Q: The target is an LPS-assembly lipoprotein from Rhodospirillales: MSLSRRELARFLAGTAALGPAFALAACGFQPLYGQRANNESVAASLASVRVEPLSDRAGQQMHNFLRDRLNPTGQPLSPSYRLELQLFETVTEFGVLRDETATRANLRMSADFALLNYDGQSPLLAGRSSSTTSFDILTNPFATAVSEDDARARALRELADDIETRLALYFSR

The starting minibinder is: QLQRAYERFLRRVERRVRRQRRDNRRNGNYTQEEARQLRQQRLQNRGQQQGPQQYTRQFMYFSPSFQRWMQELARQ

Folding the sequences together gives this model.
Amino acid sequence: MSLSRRELARFLAGTAALGPAFALAACGFQPLYGQRANNESVAASLASVRVEPLSDRAGQQMHNFLRDRLNPTGQPLSPSYRLELQLFETVTEFGVLRDETATRANLRMSADFALLNYDGQSPLLAGRSSSTTSFDILTNPFATAVSEDDARARALRELADDIETRLALYFSR
Amino acid sequence: QLQRAYERFLRRVERRVRRQRRDNRRNGNYTQEEARQLRQQRLQNRGQQQGPQQYTRQFMYFSPSFQRWMQELARQ
């Protein structure tokens, strides 16, 4: 009987010695683990946001850019939140006399957005994001269309990045 | 507090939506495609036009969910 206890104690001590060493290594990373755990909690919250769709090609682009950032593994089946969004675009073209060699345009994209509980009507967070990009107006109409579409996509990406950041900050509080 | 700040945000968005719809009706409501085509025609005719021109166009990308949510809040 006493040998049995002593054998169990040696076996448990050996296992316990290895176990605490692993636990101590984990505890030594408390600041890093806390930051990682908070980042994982924020990522889980973002992944539970349903992004509401928008009309038109640019609305679909924005919807995709937001989903790529918030829901990289796919849309949530049972979302906890929804993101409501409205986009406004202003394009200002600087047309001049025929002697000028270059014409440019500014493209400003603005998003009014709100984060809500999925079934709620009161916003948890609301705001506006805005981005301005520019493009050249070229003699070739195809080249100008490509340049404008690129400027629009760049502006939408900046809005999606800003909205993701603001949601992440909200969830990290 | 947050509810009041949010209500001001929603009213601002609603006014912006109404203004955009009104401006689109007054200006012939160019789509992005139509605006691009008009710009291309203007560039092709550039030697015939005089004076500096600044052309501004505005679009709203419609969200049915956002609009329904706005309407529901307006009832409250």
């Amino acid at each position: 009987m006493s040998l049995s206890r002593r054998e169990l104690a040696r076996f448990l001590a050996g296992t316990a010695a290895l176990g605490p060493a692993f636990a101590l290594a984990a505890c030594g990373f408390q600041p890093l683990y806390g930051q990682r755990a908070n980042n994982e909690s924020v990522a889980a919250s973002l992944a539970s946001v349903r992004v509401e769709p928008l009309s038109d090609r640019a609305g679909q682009q924005m919807h995709n850019f937001l989903r790529d950032r918030l829901n990289p593994t796919g849309q949530p089946l049972s979302p906890s939140y929804r993101l409501e969004l409205q986009l406004f675009e202003t394009v200002t073209e600087f047309g001049v006399l025929r002697d000028e060699t270059a014409t440019r345009a500014n493209l400003r994209m603005s998003a009014d957005f709100a984060l809500l509980n999925y079934d709620g009507q009161s916003p948890l967070l609301a705001g506006r994001s805005s981005s301005t990009t520019s493009f050249d107006i070229l003699t070739n109409p195809f080249a100008t269309a490509v340049s404008e579409d690129d400027a629009r996509a760049r502006a939408l990406r900046e809005l999606a990045d800003d909205i993701e950041t603001r949601l992440a900050l909200y969830f990290s509080r | 507090q947050l509810q009041r700040a949010y209500e001001r945000f929603l009213r601002r968005v609603e006014r912006r939506v109404r203004r955009q719809r009104r401006d689109n009706r007054r200006n012939g409501n160019y789509t992005q495609e139509e605006a691009r085509q008009l710009r291309q025609q203007r560039l092709q005719n550039r030697g015939q036009q005089q004076g500096p021109q600044q052309y501004t166009r505005q679009f709203m990308y419609f969200s049915p969910s956002f609009q329904r949510w706005m309407q529901e809040l307006a009832r409250q």

A: All structures and binding effects here are computed predictions that experiments would have to confirm.

Q: What does Q76V do at the binder's tip, where glutamine grazes target Q121?

A: Predicted affinity is essentially unchanged, so the starting design stays. Valine finds no lasting partner, suggesting that this end contributes little.

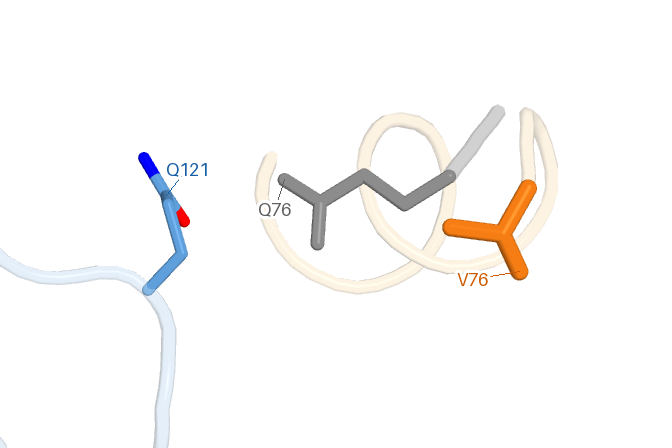
Q76V beside target Q121, with the old side chain gray, the new one orange and the target blue. Here and below, any dashes link polar atoms that lie close in one sampled model; only those that persist from model to model count as bonds in the text.

Q: In the binder's first helix, F9 rests against target D112, F113 and A126. What about F9Y?

A: It scores level with the start and is set aside. Tyrosine hydrogen-bonds to target D112 but gives up the packing, perhaps an even trade.

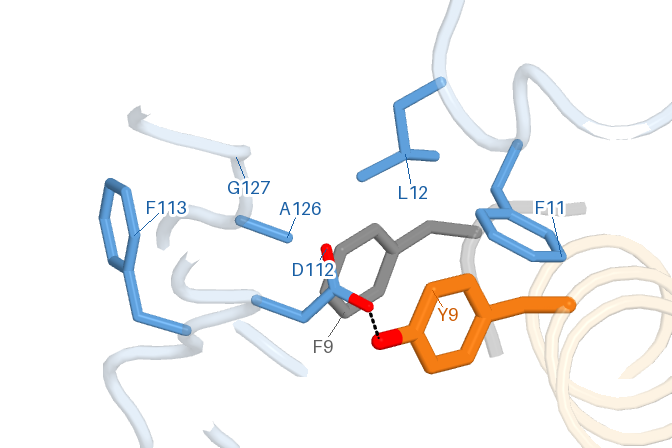
F9Y with target D112, F113 and A126.

Q: And F9W, against the same patch?

A: This variant is predicted to bind better and becomes the best design so far. Tryptophan keeps phenylalanine's partners and adds target A114 and G127, so its broader ring probably covers the surface more fully.

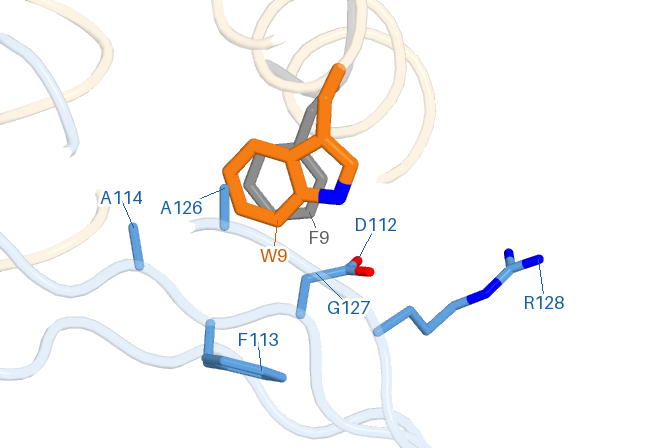
F9W with target D112, F113, A114, A126 and G127.

Q: Binder Q3, in the opening loop, has no stable target contact. How does Q3S fare?

A: Predicted affinity increases, and the mutation is kept. Serine has no stable contact either. Elsewhere, binder W69 gains target P123 while binder R36 loses its salt bridge to target D149, which leaves no clear explanation.

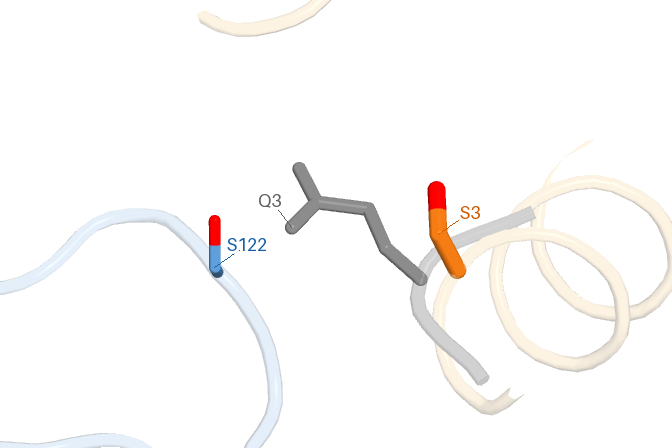
Q3S near target S122.

Q: What about Q20V, R57Y and F62L together? Helical Q20 touches target F88, strand residue R57 pairs with target V91 and forms salt bridges to E93 and E148, and loop residue F62 bonds through its backbone to target S55.

A: The combination is predicted to strengthen binding, and all three carry forward. Their backbone bonds persist. Y57 exchanges the salt bridges for packing against target E93, L62 adds target Q86, and V20 only skims target F88. Binder R36 also gains salt bridges to target E148 and D149. No single mutation can be credited.

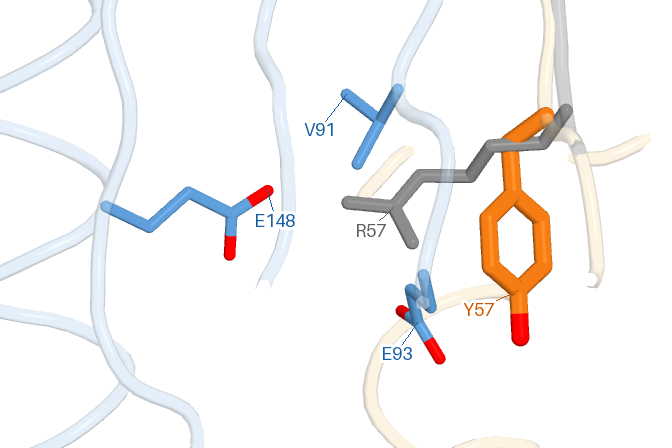
R57Y with target V91, E93 and E148.

Q: On the binder's strand, F59 lies against target E89 and pairs with its backbone. What happens with F59D?

A: It scores far below the best design so far, so F59 stays. No reliable bound structure emerges, but a negative charge beside target E89 would plausibly be repelled.

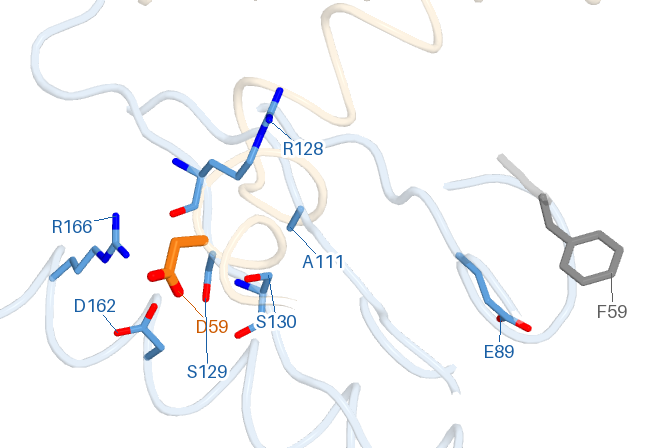
F59D overlaid on the earlier design's pose, near target E89 and R128.

Q: R16, in the binder's first helix, touches target F88, hydrogen-bonds to S110 and forms a salt bridge with D112. How does R16F compare?

A: Predicted affinity decreases, and arginine is retained. Phenylalanine keeps only the contact with target F88. The lost polar bonds apparently outweigh any relief from removing a positive charge near target R128.

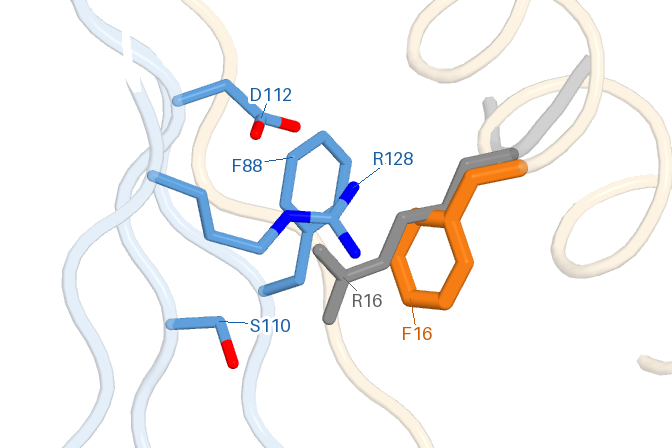
R16F with target F88, S110, D112 and R128.

Q: Binder strand residue Y61 nestles among target D56, A58, L87, E89 and M109, hydrogen-bonding to E89. What does Y61L do?

A: It is predicted to weaken binding greatly and is dropped. The binder's placement becomes uncertain. Leucine is shorter and has no hydroxyl, so it probably cannot replace tyrosine's fit and side-chain bond.

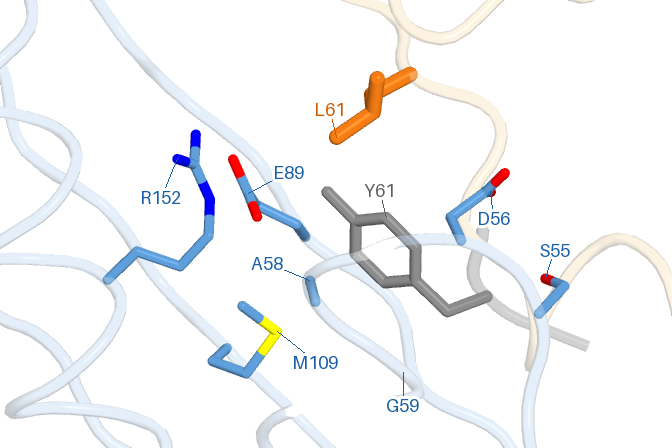
Y61L overlaid on the earlier design's pose, with target D56, A58, E89 and M109.

Q: How about R39F, S65Y and Q67E? In the second helix, R39 forms salt bridges with target E93 and E148 and touches F135, I137 and T144. In the third, S65 contacts target E52 and E84, and Q67 brushes target Q86.

A: This variant is predicted to bind far worse, and none of it is kept. Its contacts cannot be assigned with confidence. Losing the salt bridges is a plausible cause, though the other mutations may share the blame.

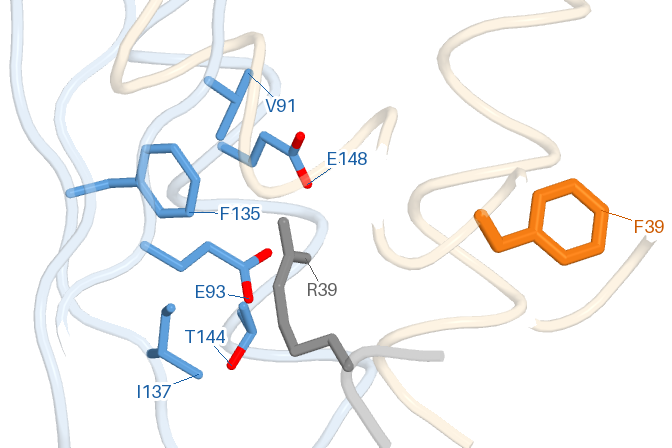
R39F overlaid on the earlier design's pose, with target E93, F135, I137 and E148.

Q: Also in the binder's second helix, R36 forms salt bridges with target E148 and D149. What follows from R36V?

A: Predicted affinity decreases sharply, so R36 remains. Valine makes no lasting target contact, suggesting that this acidic patch calls for a long, positive side chain, despite target R152 nearby.

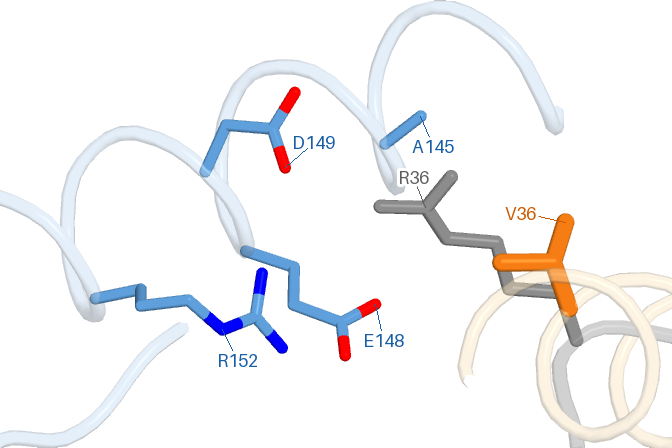
R36V with target A145, E148, D149 and R152.

Q: W69, in the binder's third helix, covers target E84, A114, L116 and P123 and bonds to the backbone of Q121. And W69Y?

A: It scores above the best design so far and takes its place. Tyrosine has no persistent target contact, but binder S3 now engages target Q121 and S122, and binder A5 meets target P123. Removing the bulky tryptophan may let the binder's N-terminal end settle onto that surface.

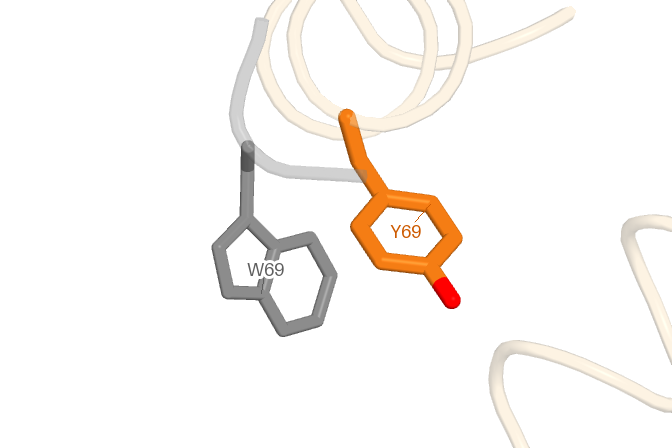
W69Y with the old binder overlaid on the new pose and no target residue close enough to draw.

Q: What of L2V, Y6F and L43F? L2 grazes target Q121, Y6 hydrogen-bonds to target E84 and touches L116, Q121 and P123, and L43 sits against target I137.

A: Predicted binding holds about steady, and the variant is not adopted. V2 remains marginal and F6 keeps only target L116, while F43, in the second helix, adds target T103, L138 and T139. Gains and losses may cancel.

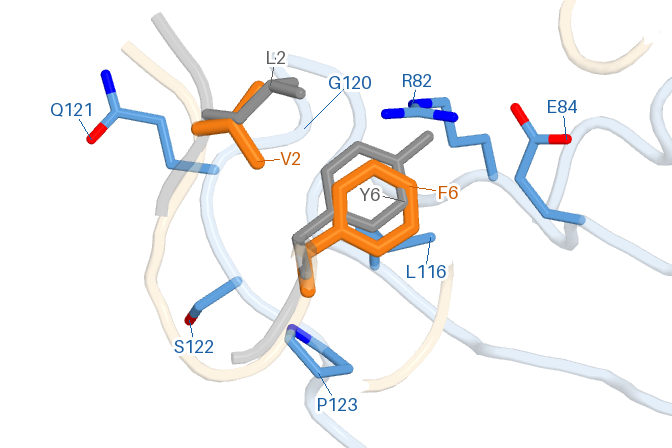
Y6F and L2V with target E84, L116, Q121 and P123.

Q: And Y61F, L62Y and F66E? Y61 occupies its site by target L87 and E89, L62 bonds to target S55, and both L62 and F66 lean on target Q86.

A: Together they are predicted to weaken binding severely and are discarded. There is no dependable model of the complex. The missing hydroxyl, the bulkier loop residue or the new charge could each be responsible.

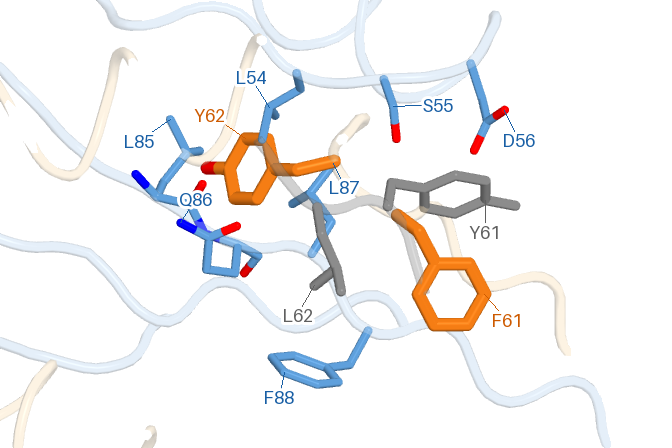
Y61F and L62Y overlaid on the earlier design's pose, with target S55, D56, Q86 and L87.

Q: How does Y6F fare alongside R46G and F66L? Y6 bonds to target E84, second-helix R46 touches target L97, and F66 touches target Q86.

A: The variant roughly ties with the best design so far, which stands. F6 lacks the hydrogen bond but contacts target E84 and L116, G46 skims target R98, and L66 still meets target Q86. These positions seem fairly tolerant.

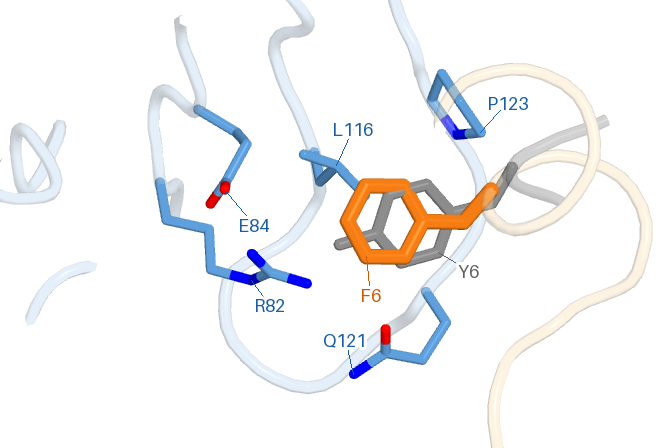
Y6F with target E84, L116, Q121 and P123.

Q: What about Q1S, R46Y and S63D? Q1 brushes target Q121, R46 rests on target L97, and loop residue S63 hydrogen-bonds to target Q86.

A: Predicted affinity hardly moves, so none carries forward. S1 stays peripheral, and Y46 reaches target V96 and R98. D63 keeps its backbone bond but sits near acidic target E52 and E84, possibly offsetting the new packing.

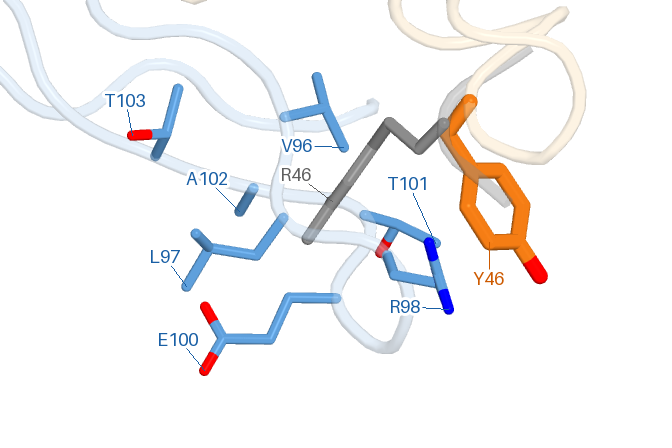
R46Y with target V96, L97 and R98.

Q: And R46N alone, at that same contact with target L97?

A: It is predicted to bind about equally well, and R46 stays. Asparagine touches target E100 instead, again suggesting that no particular side chain is needed here.

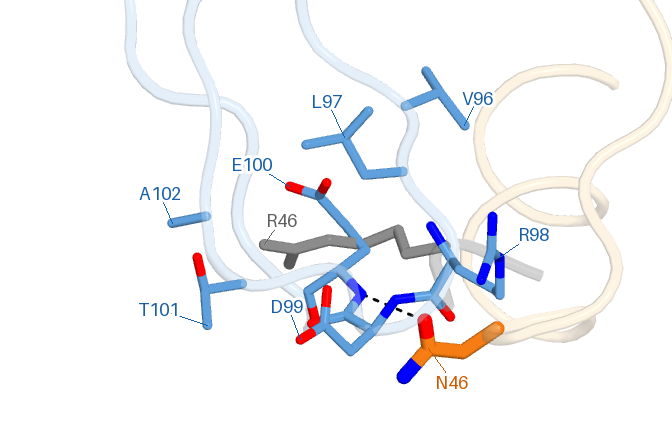
R46N with target L97, R98 and E100.

Q: Which design is best overall?

A: The one carrying Q3S, F9W, Q20V, R57Y, F62L and W69Y, which is predicted to bind far better than the start: QLSRAYERWLRRVERRVRRVRRDNRRNGNYTQEEARQLRQQRLQNRGQQQGPQQYTYQFMYLSPSFQRYMQELARQ

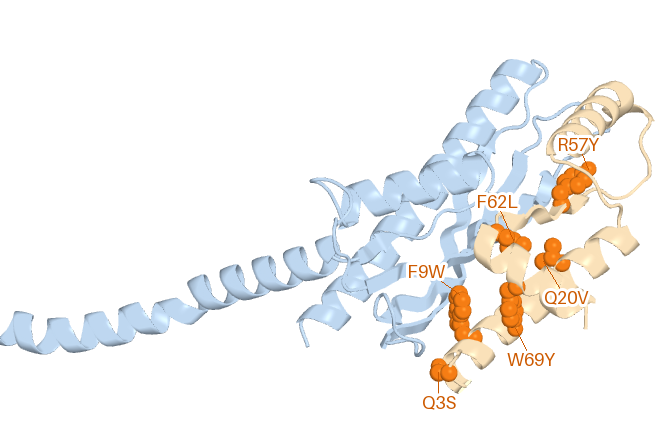
The final complex, with the target pale blue, the binder pale orange and side chains that differ from the start as orange spheres.

Q: What does this target want from a binder?

A: The predictions favor a strand paired along target L87 to G95, with aromatic F59 against target E89 and Y61 tucked in by target A58 and M109. In the first helix, they favor a broad ring at position 9 and arginine at 16, facing target D112. The second helix should present long, positive side chains to target E93, E148 and D149: R36 and, less certainly, R39, which changes only alongside other mutations.

Binder position 3 does better in the models with serine than glutamine, and 69 with tyrosine than tryptophan, while 46 and 76 appear permissive. The predictions argue against aspartate at 59, leucine at 61, and hydrophobic replacements for the arginines at 16 and 36.